# Substitutions in a minibinder against UPF0303 protein RNA01_07950

The target, UPF0303 protein RNA01_07950 from Pseudomonadota: MSNDRTLLDTLAGQEEAFVFKAFNEITAIEIGEHLLRAAREGNLPVVIDIRTSDRTLFHVALPGSSPDNDDWARRKSNTVLRFHKSSMRVGENYRLKGREVSAELGMDPFDYASHGGSFPVRVIGTGVVAAITVSGMASEDDHGLIVRVLEDYLSDE

The starting binder, 67 residues long: MDYLKDFTLRLLRHVLEVTREQIRVAREQLRATPEGDGELRARIAARIAELEERERAVEQAIAEKER

The two are predicted to dock like this:
Amino acid sequence: MSNDRTLLDTLAGQEEAFVFKAFNEITAIEIGEHLLRAAREGNLPVVIDIRTSDRTLFHVALPGSSPDNDDWARRKSNTVLRFHKSSMRVGENYRLKGREVSAELGMDPFDYASHGGSFPVRVIGTGVVAAITVSGMASEDDHGLIVRVLEDYLSDE
Amino acid sequence: MDYLKDFTLRLLRHVLEVTREQIRVAREQLRATPEGDGELRARIAARIAELEERERAVEQAIAEKER
Repeated sequence: MSNDRTLLDTLAGQEEAFVFKAFNEITAIEIGEHLLRAAREGNLPVVIDIRTSDRTLFHVALPGSSPDNDDWARRKSNTVLRFHKSSMRVGENYRLKGREVSAELGMDPFDYASHGGSFPVRVIGTGVVAAITVSGMASEDDHGLIVRVLEDYLSDE
Repeated sequence: MDYLKDFTLRLLRHVLEVTREQIRVAREQLRATPEGDGELRARIAARIAELEERERAVEQAIAEKER
């Protein structure tokens, strides 16, 4: 089996680069609005969700999405908040090891998902405090939308 | 750190600022850690070295884009 770690390196690099100076309710609203604008412009059938372990700070469901997307968003965000890594990075680690999300490994698939589309909010000096989630497209596209918005948001901040 | 080559100059400047602040925080943590806790001090020093390597890579990426 090839041991290609290029995608893992890219994902780790994103997570080291997209670190926040601060994060609060206003930050969540601003990022959510940027995601919502991009999703509406693209007519994307997605759920957008930003939450901490005990609060939802932003949540919208766009036309074409369904409650299944809301459930995927919850499960992907749980993965980020548990592992402090993007859900795509967790999924790539599992794929390389030949593993799946499973209750036997403490990752009940009713509560977790290791597909792309949830990204950690890491704050300098604090760590991961929230997850930014998109659900409704392919794994790579859900993840990519978040990354593109964060690139712009953090560049302007 | 090949991923840095795809970042815009503005994003690289953000990354540099964040990296430098992370170094400052880690150095403060090291100064606050008792000399008798060698294992913890070694872990913090290793993190600082890792961050300093990233700082240099980001500085180089910025210089290349400004050329």

The target site has a nonpolar middle (A17, F18, V19, I124, L154), bordered by acidic residues such as E16, E151 and D152 and by the basic K21. The binder meets it mainly with helix 2. All structures here are computed, and each outcome reflects a prediction about the interface rather than a measured affinity. Every variant is built on and compared with the reference, the best design so far.

## V15Y

Binder V15, in helix 2, rests against target A17. Tyrosine here is a predicted improvement and enters the reference. Y15 keeps that contact while packing against target E16 and hydrogen bonding to it. The longer side chain probably helps by reaching surface that valine cannot.

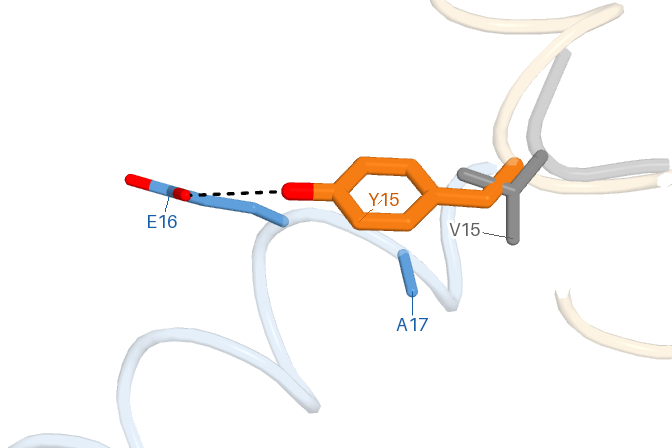
V15Y beside target E16 and A17, with the old side chain gray, the new one orange and target residues blue. Throughout, dashed lines are the polar contacts of just the one model drawn; the text follows the consensus of the predictions, so the two can differ.

## L11M + E21A

In binder helix 2, L11 touches target F18 and E151, and E21 touches target I124. The pair's computed effect on binding is favorable, and both are kept. M11 adds target A17, while A21 stays against I124. Flexible methionine may fit better, and alanine may spare a nonpolar patch a charged neighbor, but their contributions cannot be separated.

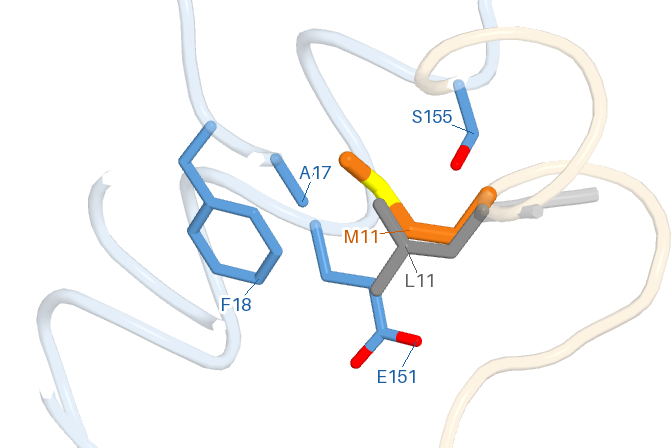
L11M with target A17, F18, E151 and S155.

## D6N + E50A

Binder D6 (helix 1) and E50 (helix 3) have no lasting target contact. The variant is modelled as roughly equivalent to the reference, which stands. Neither new residue engages the target, which may explain why removing two charges matters so little.

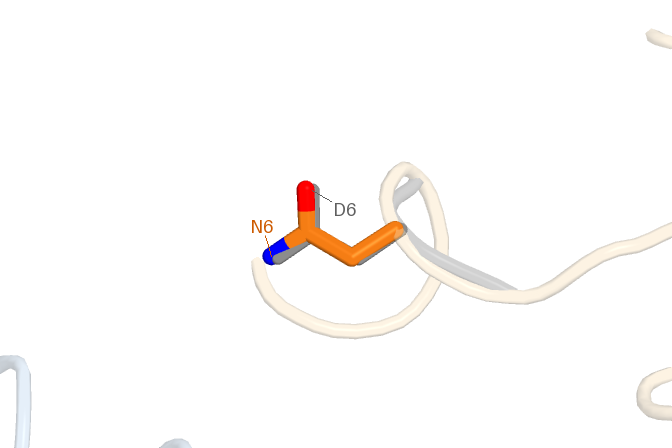
D6N, with no target residue close enough to draw.

## H14R + Q22E

In binder helix 2, H14 hydrogen bonds to the backbone of target V19 and lies against L154, while Q22 touches target I124. With both substitutions, predicted binding appears diminished. R14 retains histidine's contacts and adds a hydrogen bond to the L154 backbone and a salt bridge to target E157, but sits near the positive target K21. E22 loses I124. Repulsion and lost packing may outweigh the new bonds here.

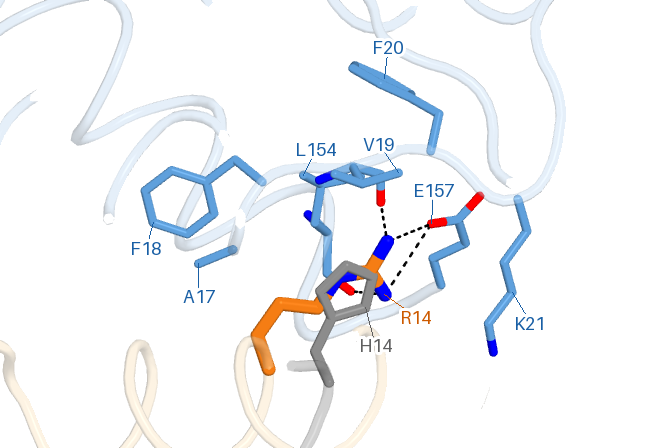
H14R with target residues including V19, K21, L154 and E157.

## H14R

Binder H14, the partner of target V19 and L154, now changes alone. The model predicts greatly impaired binding. R14 again bridges to target E157 while approaching K21, and binder F7 and V25 lose their contacts with target F18 and G125. An added salt bridge need not improve the interface as a whole.

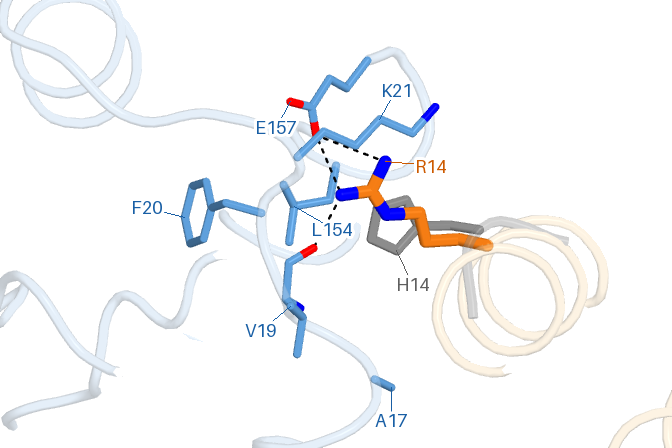
H14R near target V19, K21, L154 and E157.

## T8Y

Binder T8, in the loop before helix 2, only grazes target E151. Tyrosine brings a large predicted impairment. The binder adopts a different pose, with Y8 hydrogen bonding to the backbone of target F23 and touching V123 and T126. The original arrangement may have no room for the ring.

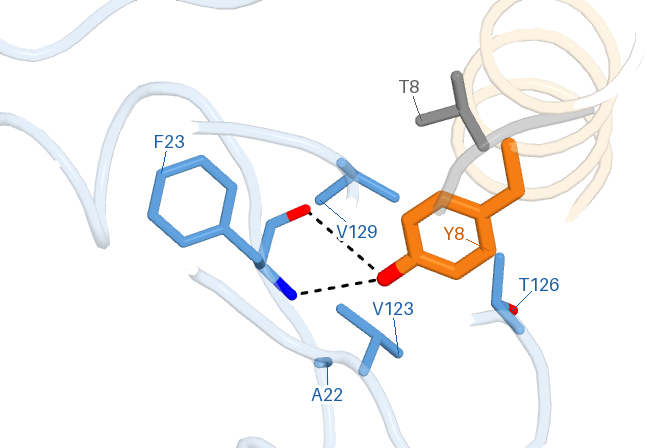
T8Y, with the old binder laid onto the new pose, near target F23, V123 and T126.

## M11F

Binder M11 sits against target A17, F18 and E151. Phenylalanine's computed effect on binding is unfavorable. F11 keeps these neighbors and adds target L154, so the contacts do not explain the loss. A rigid ring may fit less comfortably than a flexible chain.

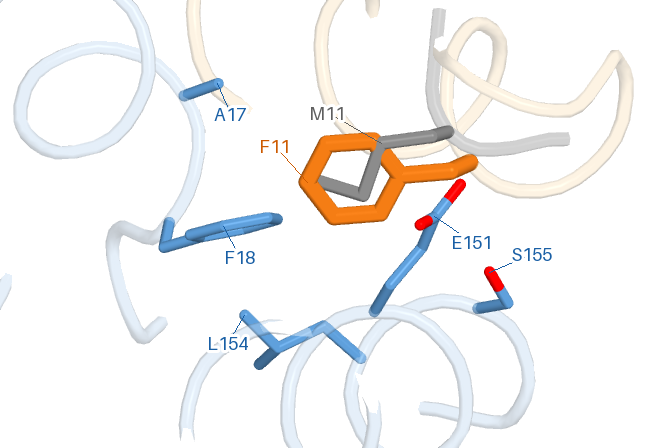
M11F with target A17, F18, E151 and L154.

## H14R + E17Q + Q22E

Binder H14 contacts target V19 and L154, binder E17 in helix 2 forms a salt bridge with target K21, and binder Q22 touches target I124. Against the reference, the prediction is worse. Q17 merely brushes K21, and E22 leaves I124. R14 reaches target E157, but now lies near a lysine deprived of its acidic partner, a plausible cost.

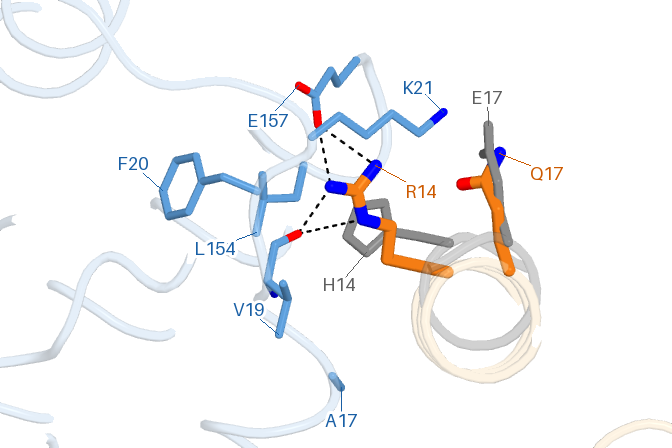
H14R + E17Q with target V19, K21, L154 and E157.

## R56F

Binder R56, in helix 3, makes no persistent contact with the target. With phenylalanine there, predicted binding appears essentially unaffected, and the reference stays. F56 is also clear of the target, the likely reason.

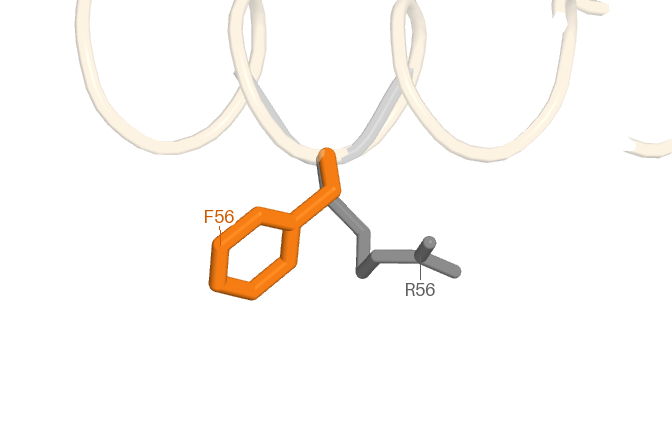
R56F, with no target residue near enough to show.

## H14R + Q22E + V25L

Along binder helix 2, H14 meets target V19 and L154, Q22 meets target I124, and V25 meets target G125. The model predicts severely impaired binding. L25 packs against I124, which E22 hardly reaches. R14 bridges to target E157 but presses directly against K21, while binder E17 loses its packing on that lysine. Crowding like charges may be responsible.

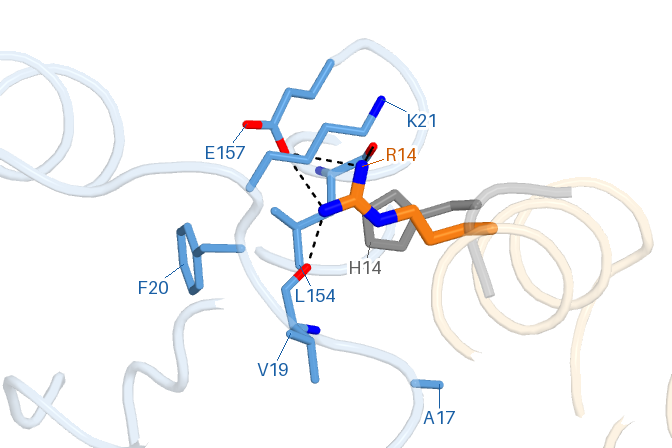
H14R among target V19, K21, L154 and E157.

## D6N + H14R + Q22E

Binder D6 has no stable partner, H14 contacts target V19 and L154, and Q22 contacts target I124. The combination is a predicted improvement and becomes the reference. R14 hydrogen bonds to the backbones of V19 and L154 and bridges to target E157, still near K21. E22 only skims V19. Binder Y3 and F7 gain contact with target T10, and F7 leaves target A17 and F18.

Only D6N separates this variant from the unfavorable H14R + Q22E, so it matters in this setting. Yet N6 has no steady target contact, and R14 has the same partners in both. The contacts leave the reversal unexplained, though an indirect effect of charge or helix placement is possible.

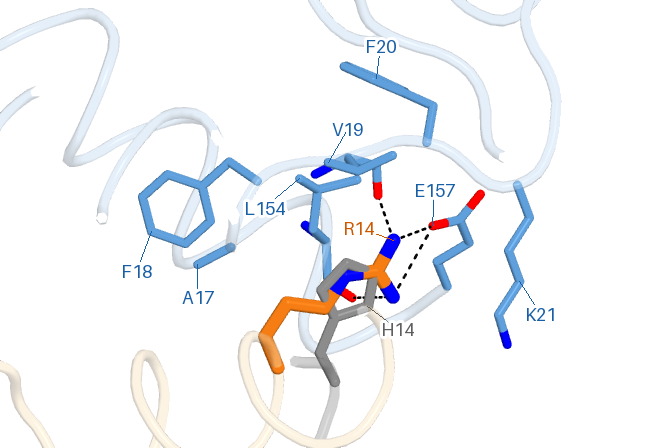
H14R alongside target V19, K21, L154 and E157.

## F7T + Y15M + A21V

Binder F7, in the loop, covers target T10 and G13. Binder Y15 spans target G13, E16 and A17, and binder A21 touches target I124. The computed effect on binding is strongly unfavorable. The pose shifts: T7 hydrogen bonds to target E151, M15 retains only A17, and V21 stays on I124. Losing two aromatic rings is a likely cause, although no substitution is isolated.

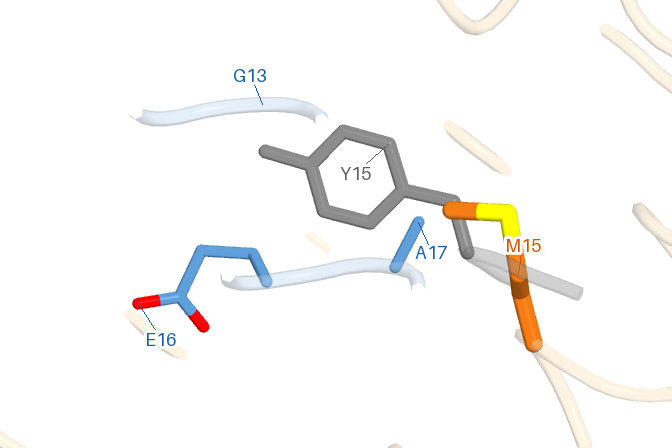
Y15M with target G13, E16 and A17.

## R10D

Binder R10, in helix 2, lies along target E151 and D152, forming a salt bridge with D152 and a hydrogen bond with S155. Aspartate is modelled as far worse than the reference. D10 keeps just a glancing contact with S155. Short and negative, it loses the salt bridge and is probably repelled by this acidic patch.

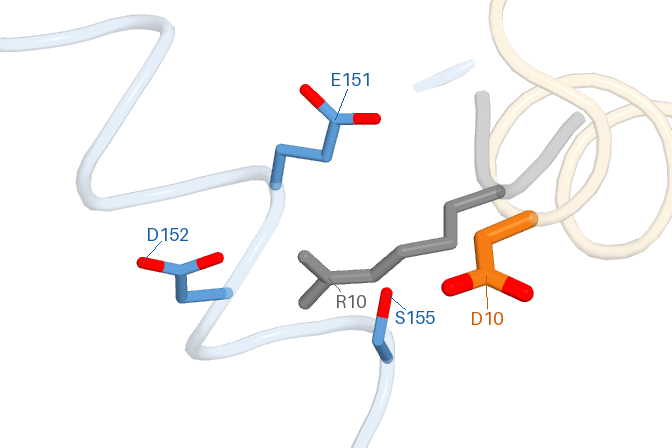
R10D with target E151, D152 and S155.

## M11Y

In the current reference, binder M11 touches target Q14 and F18. With tyrosine there, predicted binding appears greatly diminished. Y11 contacts target A17 and F18, while binder F7 loses target T10 and G13, and binder R10 loses target E151. Together with M11F, this suggests that an aromatic ring fits poorly here.

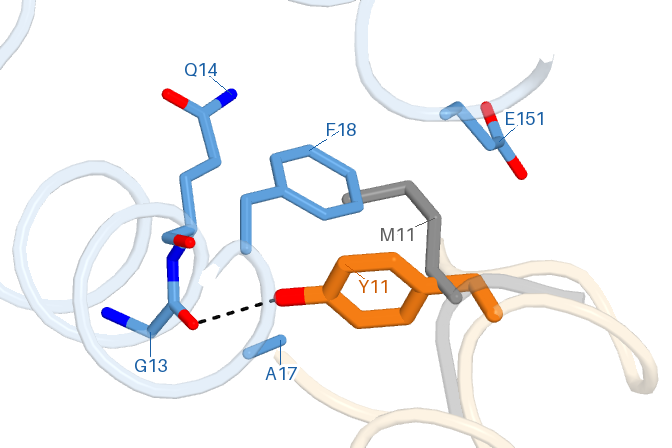
M11Y with target Q14, A17, F18 and E151.

## R10I + R14L + Y15L

Binder R10 and R14 form salt bridges with target D152 and E157, and binder Y15 hydrogen bonds to target E16. The model predicts much weaker binding. The new residues still pack: I10 on target E151, L14 on target F18 and L154, and L15 on target E16 and A17. Nonpolar contact apparently cannot replace the lost polar bonds.

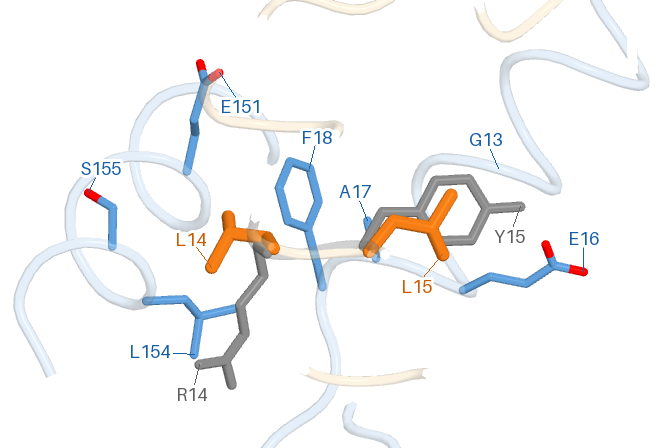
R14L + Y15L with target E16, A17, F18 and L154.

## Y15F

Binder Y15 lies over target G13, E16 and A17 and hydrogen bonds to E16. Removing its hydroxyl is a predicted impairment. F15 still packs against E16 and A17 but loses G13 and the hydrogen bond, suggesting that tyrosine contributes more than bulk.

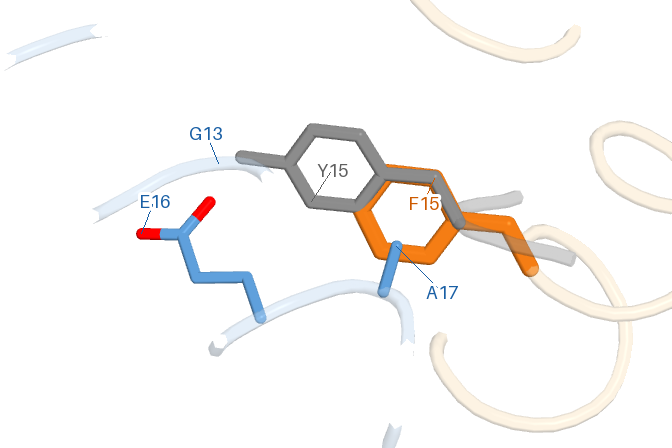
Y15F with target G13, E16 and A17.

## R14Y + Y15V + R54K

Binder R14 bonds to target V19, L154 and E157. Binder Y15 hydrogen bonds to target E16, and binder R54, in helix 3, forms a salt bridge with that same glutamate. The computed effect on binding is unfavorable. In a shifted pose, Y14 keeps the V19 bond but loses E157, V15 touches only target A17, and K54 bonds to the E16 backbone. The lost salt bridges and smaller residue at 15 may all contribute.

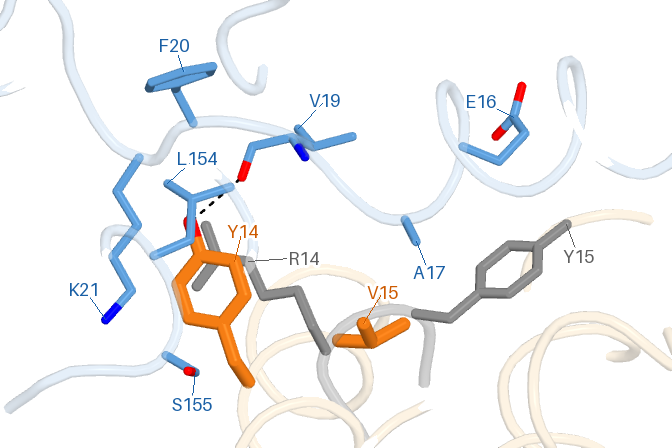
R14Y + Y15V with target E16, A17, V19, K21 and L154.

## The resulting design

The best design comes from the D6N + H14R + Q22E variant and also carries V15Y and L11M + E21A. It is predicted to be far better than the start, and its interface is modelled with confidence.

Its sequence: MDYLKNFTLRMLRRYLEVTRAEIRVAREQLRATPEGDGELRARIAARIAELEERERAVEQAIAEKER

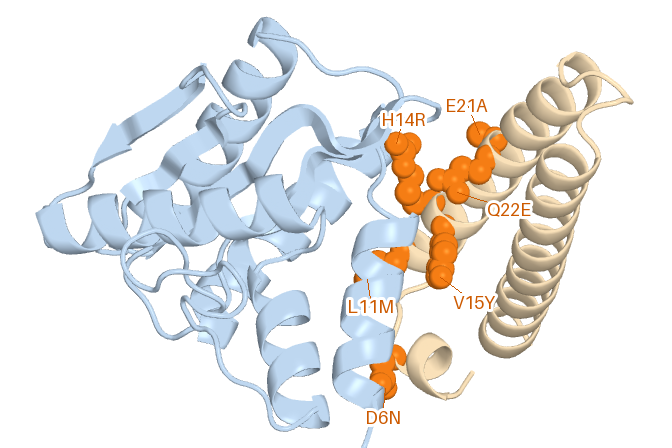
The final complex, with the target pale blue, the binder pale orange and side chains that differ from the start as orange spheres.

## What this target wants

The predictions favor a binder helix that covers the nonpolar middle and pairs with its charged border. The clearest preferences are arginine at binder position 10, facing target E151 and D152, and tyrosine at 15, with its hydroxyl available to target E16. Position 11 suits a flexible nonpolar chain against target F18.

The best model also retains salt bridges from binder E17 to target K21 and from binder R54 to target E16, plus packing by binder Y3, F7, V18 and A21, though none is tested alone. Arginine at 14 is favored only together with N6 and E22.

The predictions disfavor aspartate at binder position 10, aromatic rings at 11, tyrosine at 8, and an entirely aliphatic set at 10, 14 and 15. Substitutions away from the interface can be neutral, but as D6N shows, they need judging in combination.